Q: A lone tyrosine sits among the helices of the target, a metallothionein from Archangiaceae. What does a binder need to fit the surface around it?

The target's sequence is MTKTPWNKAPWALLVTLLLTLPATAFANKCEKECKKDAKQCQDICKKYAGSGEQKCTQACVDEEKECTKECK

The starting minibinder, 81 residues long, is NPPLKKSQRRAILGIFLESHRVILPIIAELERLGGASKKKEARFDELDEQFAGAVRKAPDEDAAALGDLKRIKRDLEELAN

Computed backbone of the complex, before any changes:
């Protein structure tokens, strides 16, 4: 089909795949960033919060959960 | 005491991360200087203790802690320059 819109069908498939692939890759990257930020938040709590480390750490974990929900 | 609001929790976490990114290079520089700058070491020790106090205060006094954290971050950035 060298003369017809059939040559454009591969473009439509590529666009569809690109739309699905970026969405899937975005969700995985987003979750990884949420976990990375939460780990750094916990490290700051360990270094600085003293007796309040547990309460500080819980805030980091709670924010990770909310961050991850937003990735969907 | 009630949990922090989502927007306040996110703002505090953001300042934690941004401040920590400034603190680490300052520590590395002070270690490299080996005590050559007593003024810079003293200023960093003040800001480090203030940051620790604000981190400890954040769960109970979120508005005051957020204001303190913003000022401390700015002062750390000045020290780093």
């Amino acid at each position: 089909m060298t003369k017809t819109p059939w040559n454009k069908a591969p473009w439509a498939l590529l666009v569809t795949l690109l739309l699905t692939l970026p969405a899937t890759a975005f969700a995985n990257k987003c979750e990884k960033e949420c976990k990375k930020d939460a780990k750094q938040c916990q490290d700051i709590c360990k270094k600085y919060a003293g007796s309040g480390e547990q309460k500080c750490t819980q805030a980091c974990v709670d924010e990770e959960k909310e961050c991850t929900k937003e990735c969907k | 005491n009630p949990p922090l609001k989502k927007s306040q929790r996110r703002a505090i976490l953001g300042i934690f991360l941004e401040s920590h990114r400034v603190i680490l290079p300052i520590i590395a520089e002070l270690e490299r200087l080996g005590g050559a700058s007593k003024k810079k070491e003293a200023r960093f020790d003040e800001l480090d203790e203030q940051f620790a106090g604000a981190v400890r205060k954040a769960p109970d006094e979120d508005a005051a802690a957020l204001g303190d954290l913003k000022r401390i971050k700015r002062d750390l950035e000045e020290l780093a320059n």

A: Every structure and outcome here is a prediction, and none rests on a binding measurement. The binder uses two helices. Helix 1 runs from the target's acidic E63 and E70 past its C41 and I44, while helix 2 covers that tyrosine, Y48, and reaches the target's K55.

Q: With the starting design as the current lead, what does R10A do in helix 1?

A: Predicted binding is reduced. R10 forms salt bridges with the target's E63 and E70, which a small, neutral alanine cannot make. The mutant has no reliable placement on the target.

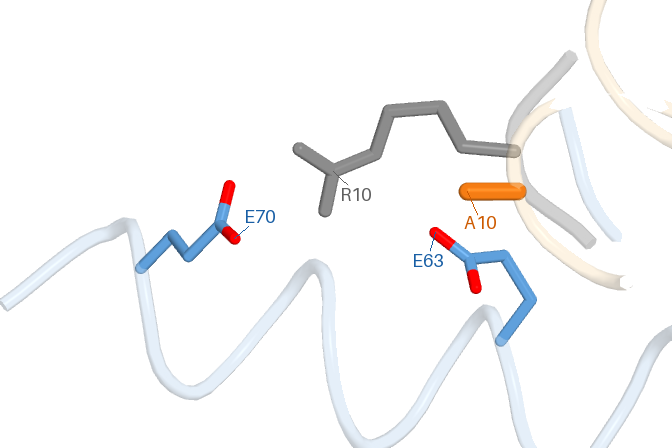
R10A beside target E63 and E70, with the old side chain gray, the new one orange and target residues blue. These views use one predicted model apiece and draw its polar contacts as dashes; the text counts only contacts that most of the models share.

Q: And D48Y, in helix 2?

A: It also reduces predicted binding. The binder's D48 rests against the target's Y48 and hydrogen-bonds to it. A bulky ring may not fit there, though the mutant's pose is too uncertain to tell.

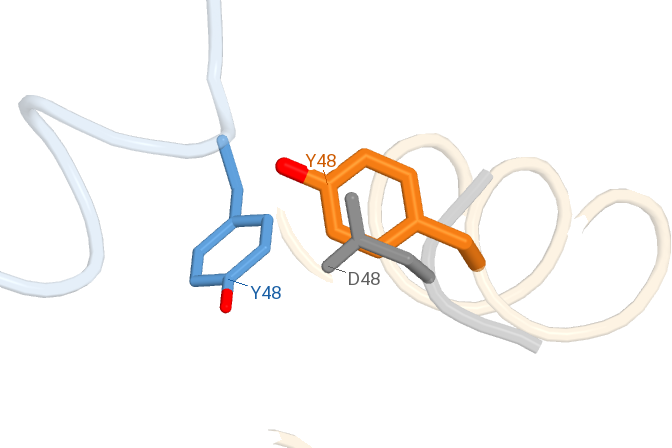
The binder's D48Y change beside target Y48.

Q: What about R10I?

A: Predicted binding is reduced, and no dependable pose emerges. Isoleucine offers more nonpolar surface than alanine but still cannot pair with the target's glutamates, so both mutants suggest that arginine's charge and reach matter.

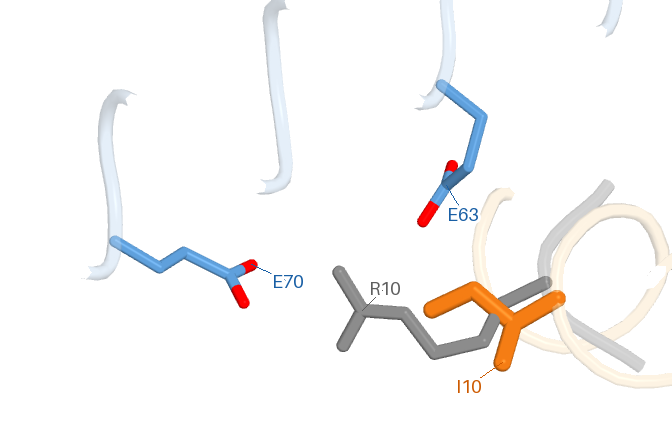
R10I laid onto the earlier design's pose, with target E63 and E70.

Q: How does F16A fare?

A: It leaves predicted binding essentially unchanged. F16, in helix 1, lies against the target's I44, which alanine only grazes. The binder's V55 picks up contact with I44, perhaps compensating, while its R9 stops packing against target E63.

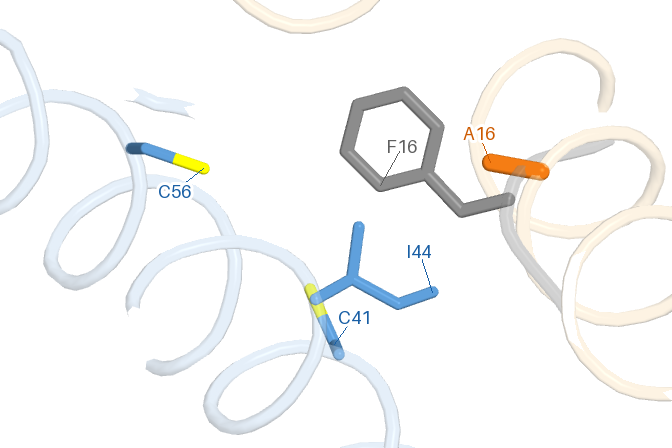
F16A with target C41, I44 and C56.

Q: What does reversing a charge with R21E do?

A: Predicted binding is about the same. In the current lead, R21 of helix 1 has no lasting partner, and glutamate just brushes the target's Q40, so little seems to be at stake.

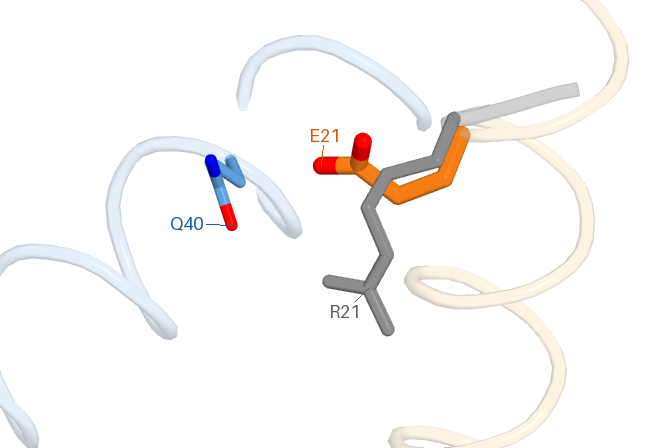
R21E near target Q40.

Q: And a larger side chain, with L13W?

A: Predicted binding is unchanged. L13, in helix 1, sits against the target's C41 and E63, and tryptophan adds C60. Elsewhere, binder R21 gains a salt bridge to target D37 and binder V55 meets target I44. The contacts don't explain why these additions bring no benefit.

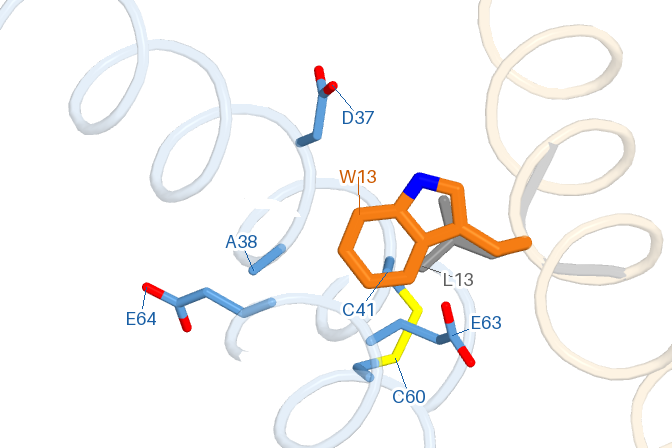
L13W, with the old binder laid onto the new pose, near target C41, C60 and E63.

Q: What about L13F?

A: Again, predicted binding holds level. Phenylalanine keeps leucine's contacts and extends to the target's D37 and A38. There appears to be room for a ring, but extra surface alone earns nothing.

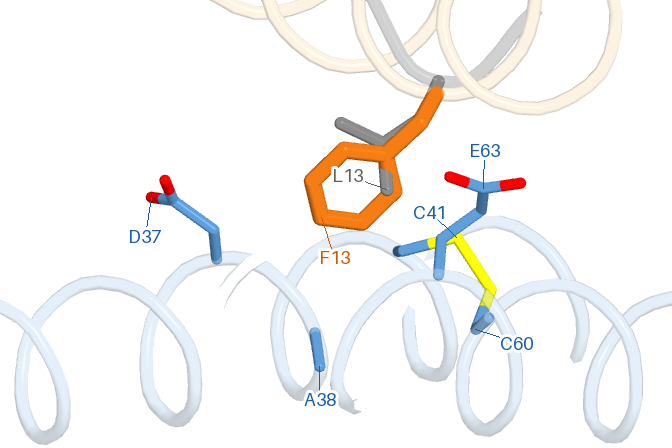
L13F, with the old binder laid onto the new pose, near target D37, A38, C41 and E63.

Q: One helical turn along, what does L17H do?

A: It reduces predicted binding. L17 lies against the target's D37 and Q40, and the mutant cannot be placed with confidence. Even polar residues have carbon stretches, which leucine may fit better than a flat, polar histidine does.

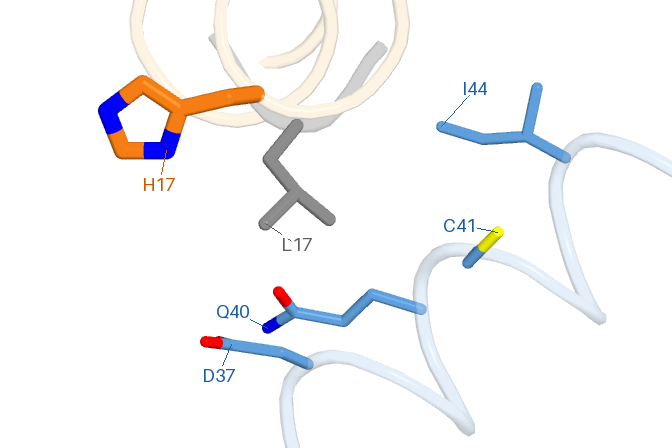
L17H with target D37, Q40, C41 and I44.

Q: And A52I, in helix 2?

A: Predicted binding is reduced. The small A52 sits directly against the target's Y48. A branched isoleucine probably crowds that ring, though there is no trustworthy pose to show it.

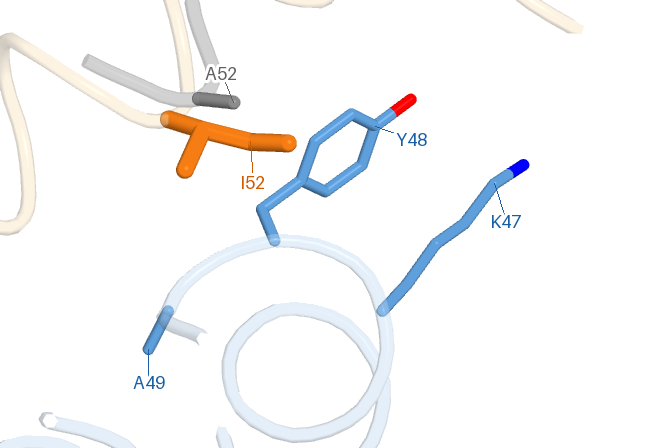
A52I laid onto the earlier design's pose, with target K47, Y48 and A49.

Q: How does D48F compare with the current lead?

A: This change reduces predicted binding and leaves the pose uncertain. Phenylalanine cannot keep aspartate's hydrogen bond to the target's Y48. Since tyrosine also falls short despite its hydroxyl, the position seems to prefer a compact hydrogen-bond acceptor.

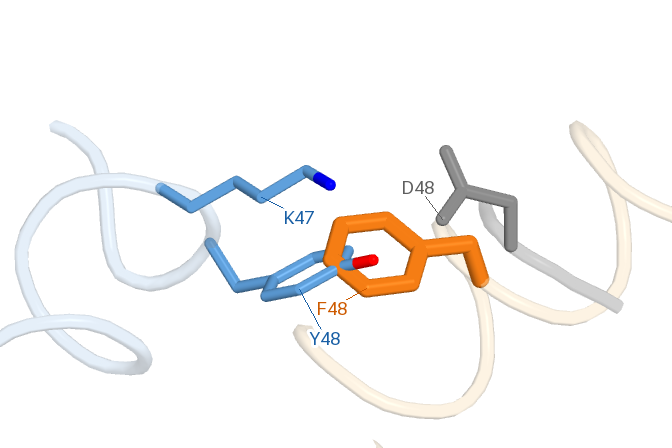
D48F laid onto the earlier design's pose, with target K47 and Y48.

Q: What happens with P59V, farther along helix 2?

A: Predicted binding is greatly improved, and this mutant becomes the current lead. Proline touches only the target's K55, whereas valine nestles against G52, K55 and C56 and makes a backbone hydrogen bond to K55. Proline lacks an amide hydrogen and constrains the backbone, so replacing it may let the helix settle more snugly. The gain comes even though binder D60 loses its salt bridge to target K55 and binder R9 its packing against target E63.

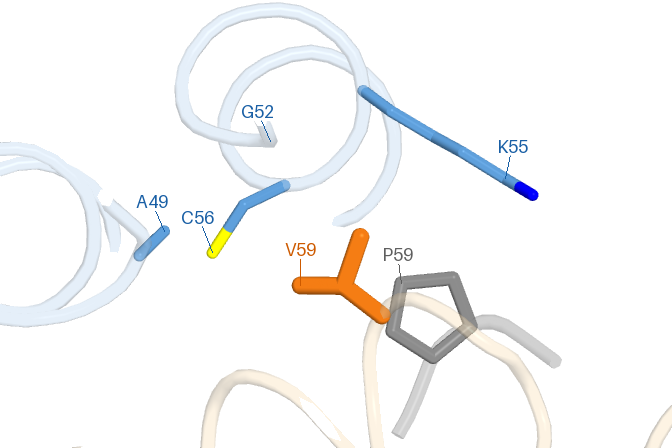
P59V with target A49, G52, K55 and C56.

Q: With V59 in place, what does L13Y do?

A: It improves predicted binding and is carried forward. Tyrosine retains leucine's contacts with the target's C41 and E63, adds D37, and hydrogen-bonds to the backbone of A38. Its hydroxyl may be what sets it apart from phenylalanine and tryptophan, but those mutants lack V59, so the comparison is imperfect.

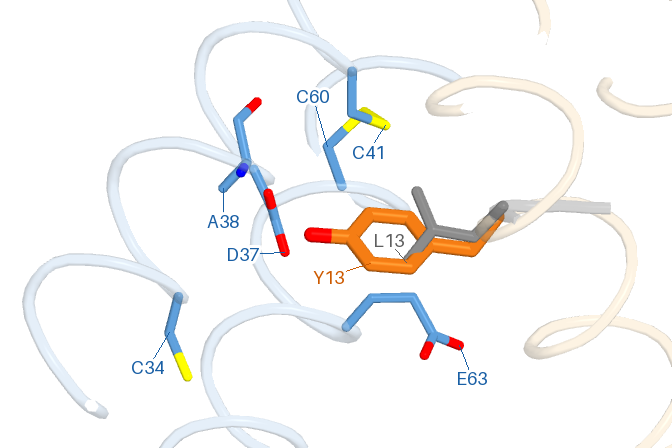
L13Y with target D37, A38, C41 and E63.

Q: And F16I?

A: Predicted binding is improved, so this change joins the current lead. Isoleucine lies against the target's I44 as phenylalanine does, but its neighbors' contacts shift. The binder's H20 and R21 gain hydrogen bonds to target Q40, and its L17 gains a backbone one. Meanwhile, binder Y13 loses its bond to target A38, and binder H20 and V59 stop packing against target Q40 and G52, respectively. Isoleucine may let helix 1 reseat while keeping a contact that alanine nearly gives up.

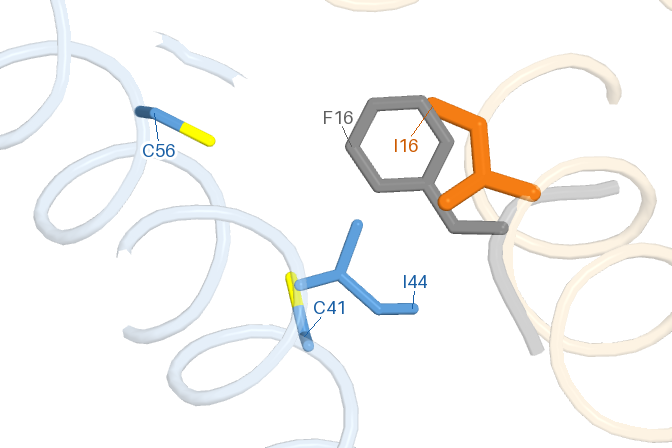
F16I with target C41, I44 and C56.

Q: What does R56E do in helix 2?

A: Predicted binding is unchanged. Arginine's hydrogen bond to the backbone of the target's Y48 disappears, while contact with target A49 remains. That bond appears to contribute little.

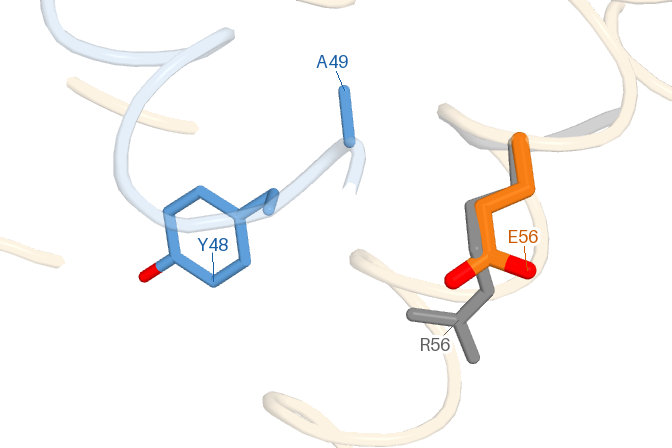
R56E beside target Y48 and A49.

Q: And I23V, in helix 1?

A: It reduces predicted binding. Both side chains only skim the target's Y48, so the contacts offer no explanation. The missing carbon might affect packing within the binder itself.

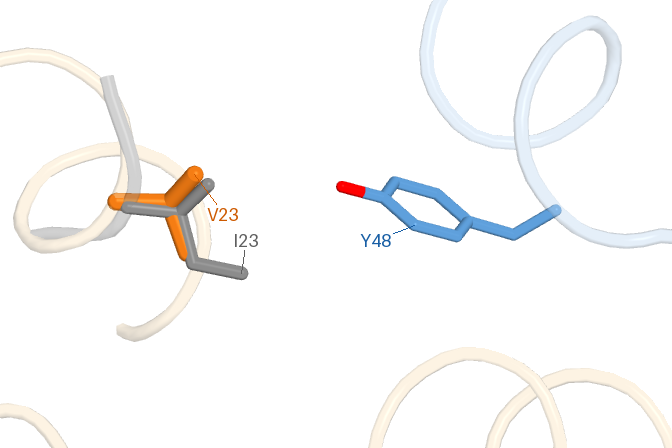
I23V near target Y48.

Q: How about R21K?

A: Predicted binding stays about the same. In the current lead, R21 has a salt bridge to the target's D37 and a hydrogen bond to Q40, whereas lysine simply rests against Q40. Those polar links seem dispensable.

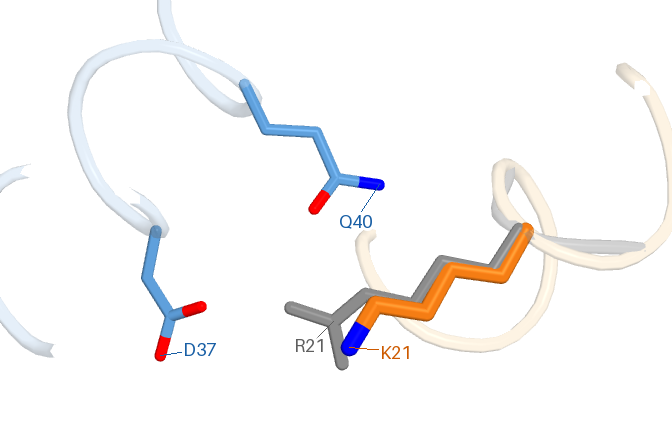
R21K with target D37 and Q40.

Q: What does the nonpolar change R56I do?

A: It makes no real difference to predicted binding. Like glutamate, isoleucine gives up the bond to the target's Y48 backbone and stays against A49.

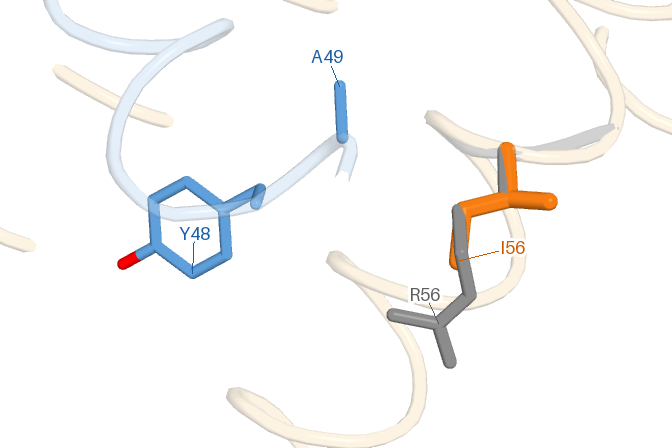
R56I beside target Y48 and A49.

Q: And adding a hydroxyl, with F51Y?

A: Predicted binding is unchanged. Either ring at this helix 2 position lies against the target's I44 and Y48, and the hydroxyl finds no hydrogen-bond partner on the target.

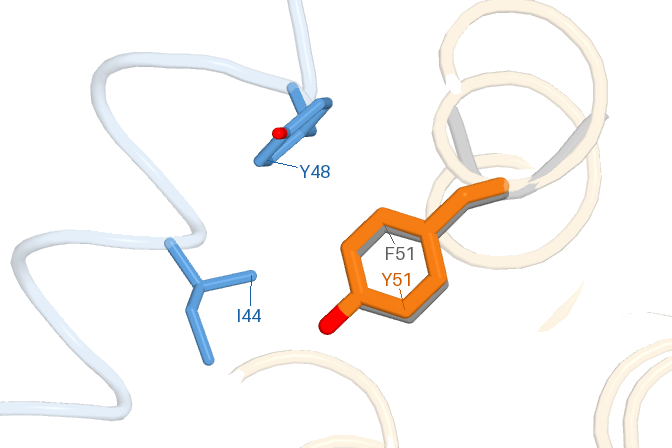
F51Y with target I44 and Y48.

Q: What about R56K, which keeps the charge?

A: This too leaves predicted binding level. Lysine touches the target's A49 without arginine's bond to the Y48 backbone. Positive, negative and nonpolar side chains all fare alike, suggesting that charge matters little here.

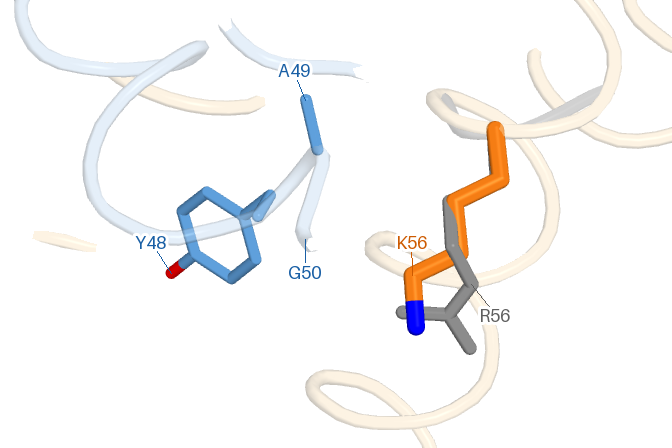
R56K with target Y48, A49 and G50.

Q: Which design comes out best overall?

A: The one combining P59V, L13Y and F16I, whose predicted binding is greatly improved over the start and whose interface is confidently modelled.

Its sequence is NPPLKKSQRRAIYGIILESHRVILPIIAELERLGGASKKKEARFDELDEQFAGAVRKAVDEDAAALGDLKRIKRDLEELAN

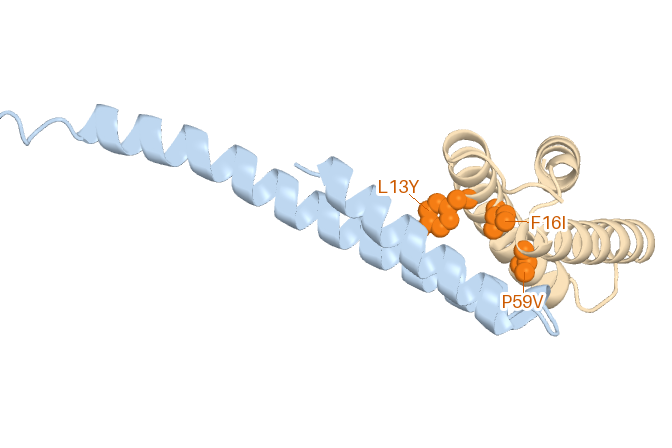
The whole final complex, with the target pale blue, the binder pale orange and the side chains from L13Y, F16I and P59V as orange spheres.

Q: So what does this target want from a binder?

A: On helix 1, the predictions favor a long, positive R10 facing the target's E63 and E70, a tyrosine at 13 over its C41 and E63, a branched, nonpolar I16 against its I44, and L17 along its D37, Q40 and C41. On helix 2, they favor surrounding the target's Y48 with a compact, hydrogen-bonding D48, an aromatic ring at 51 and a small A52. Valine in place of proline at 59, against the target's K55 and C56, brings the largest predicted gain.

Binder positions 21 and 56 tolerate each replacement considered. The predictions argue against removing the charge at binder position 10, putting histidine at 17, shortening I23, or pressing bulky side chains toward the target's tyrosine from 48 or 52.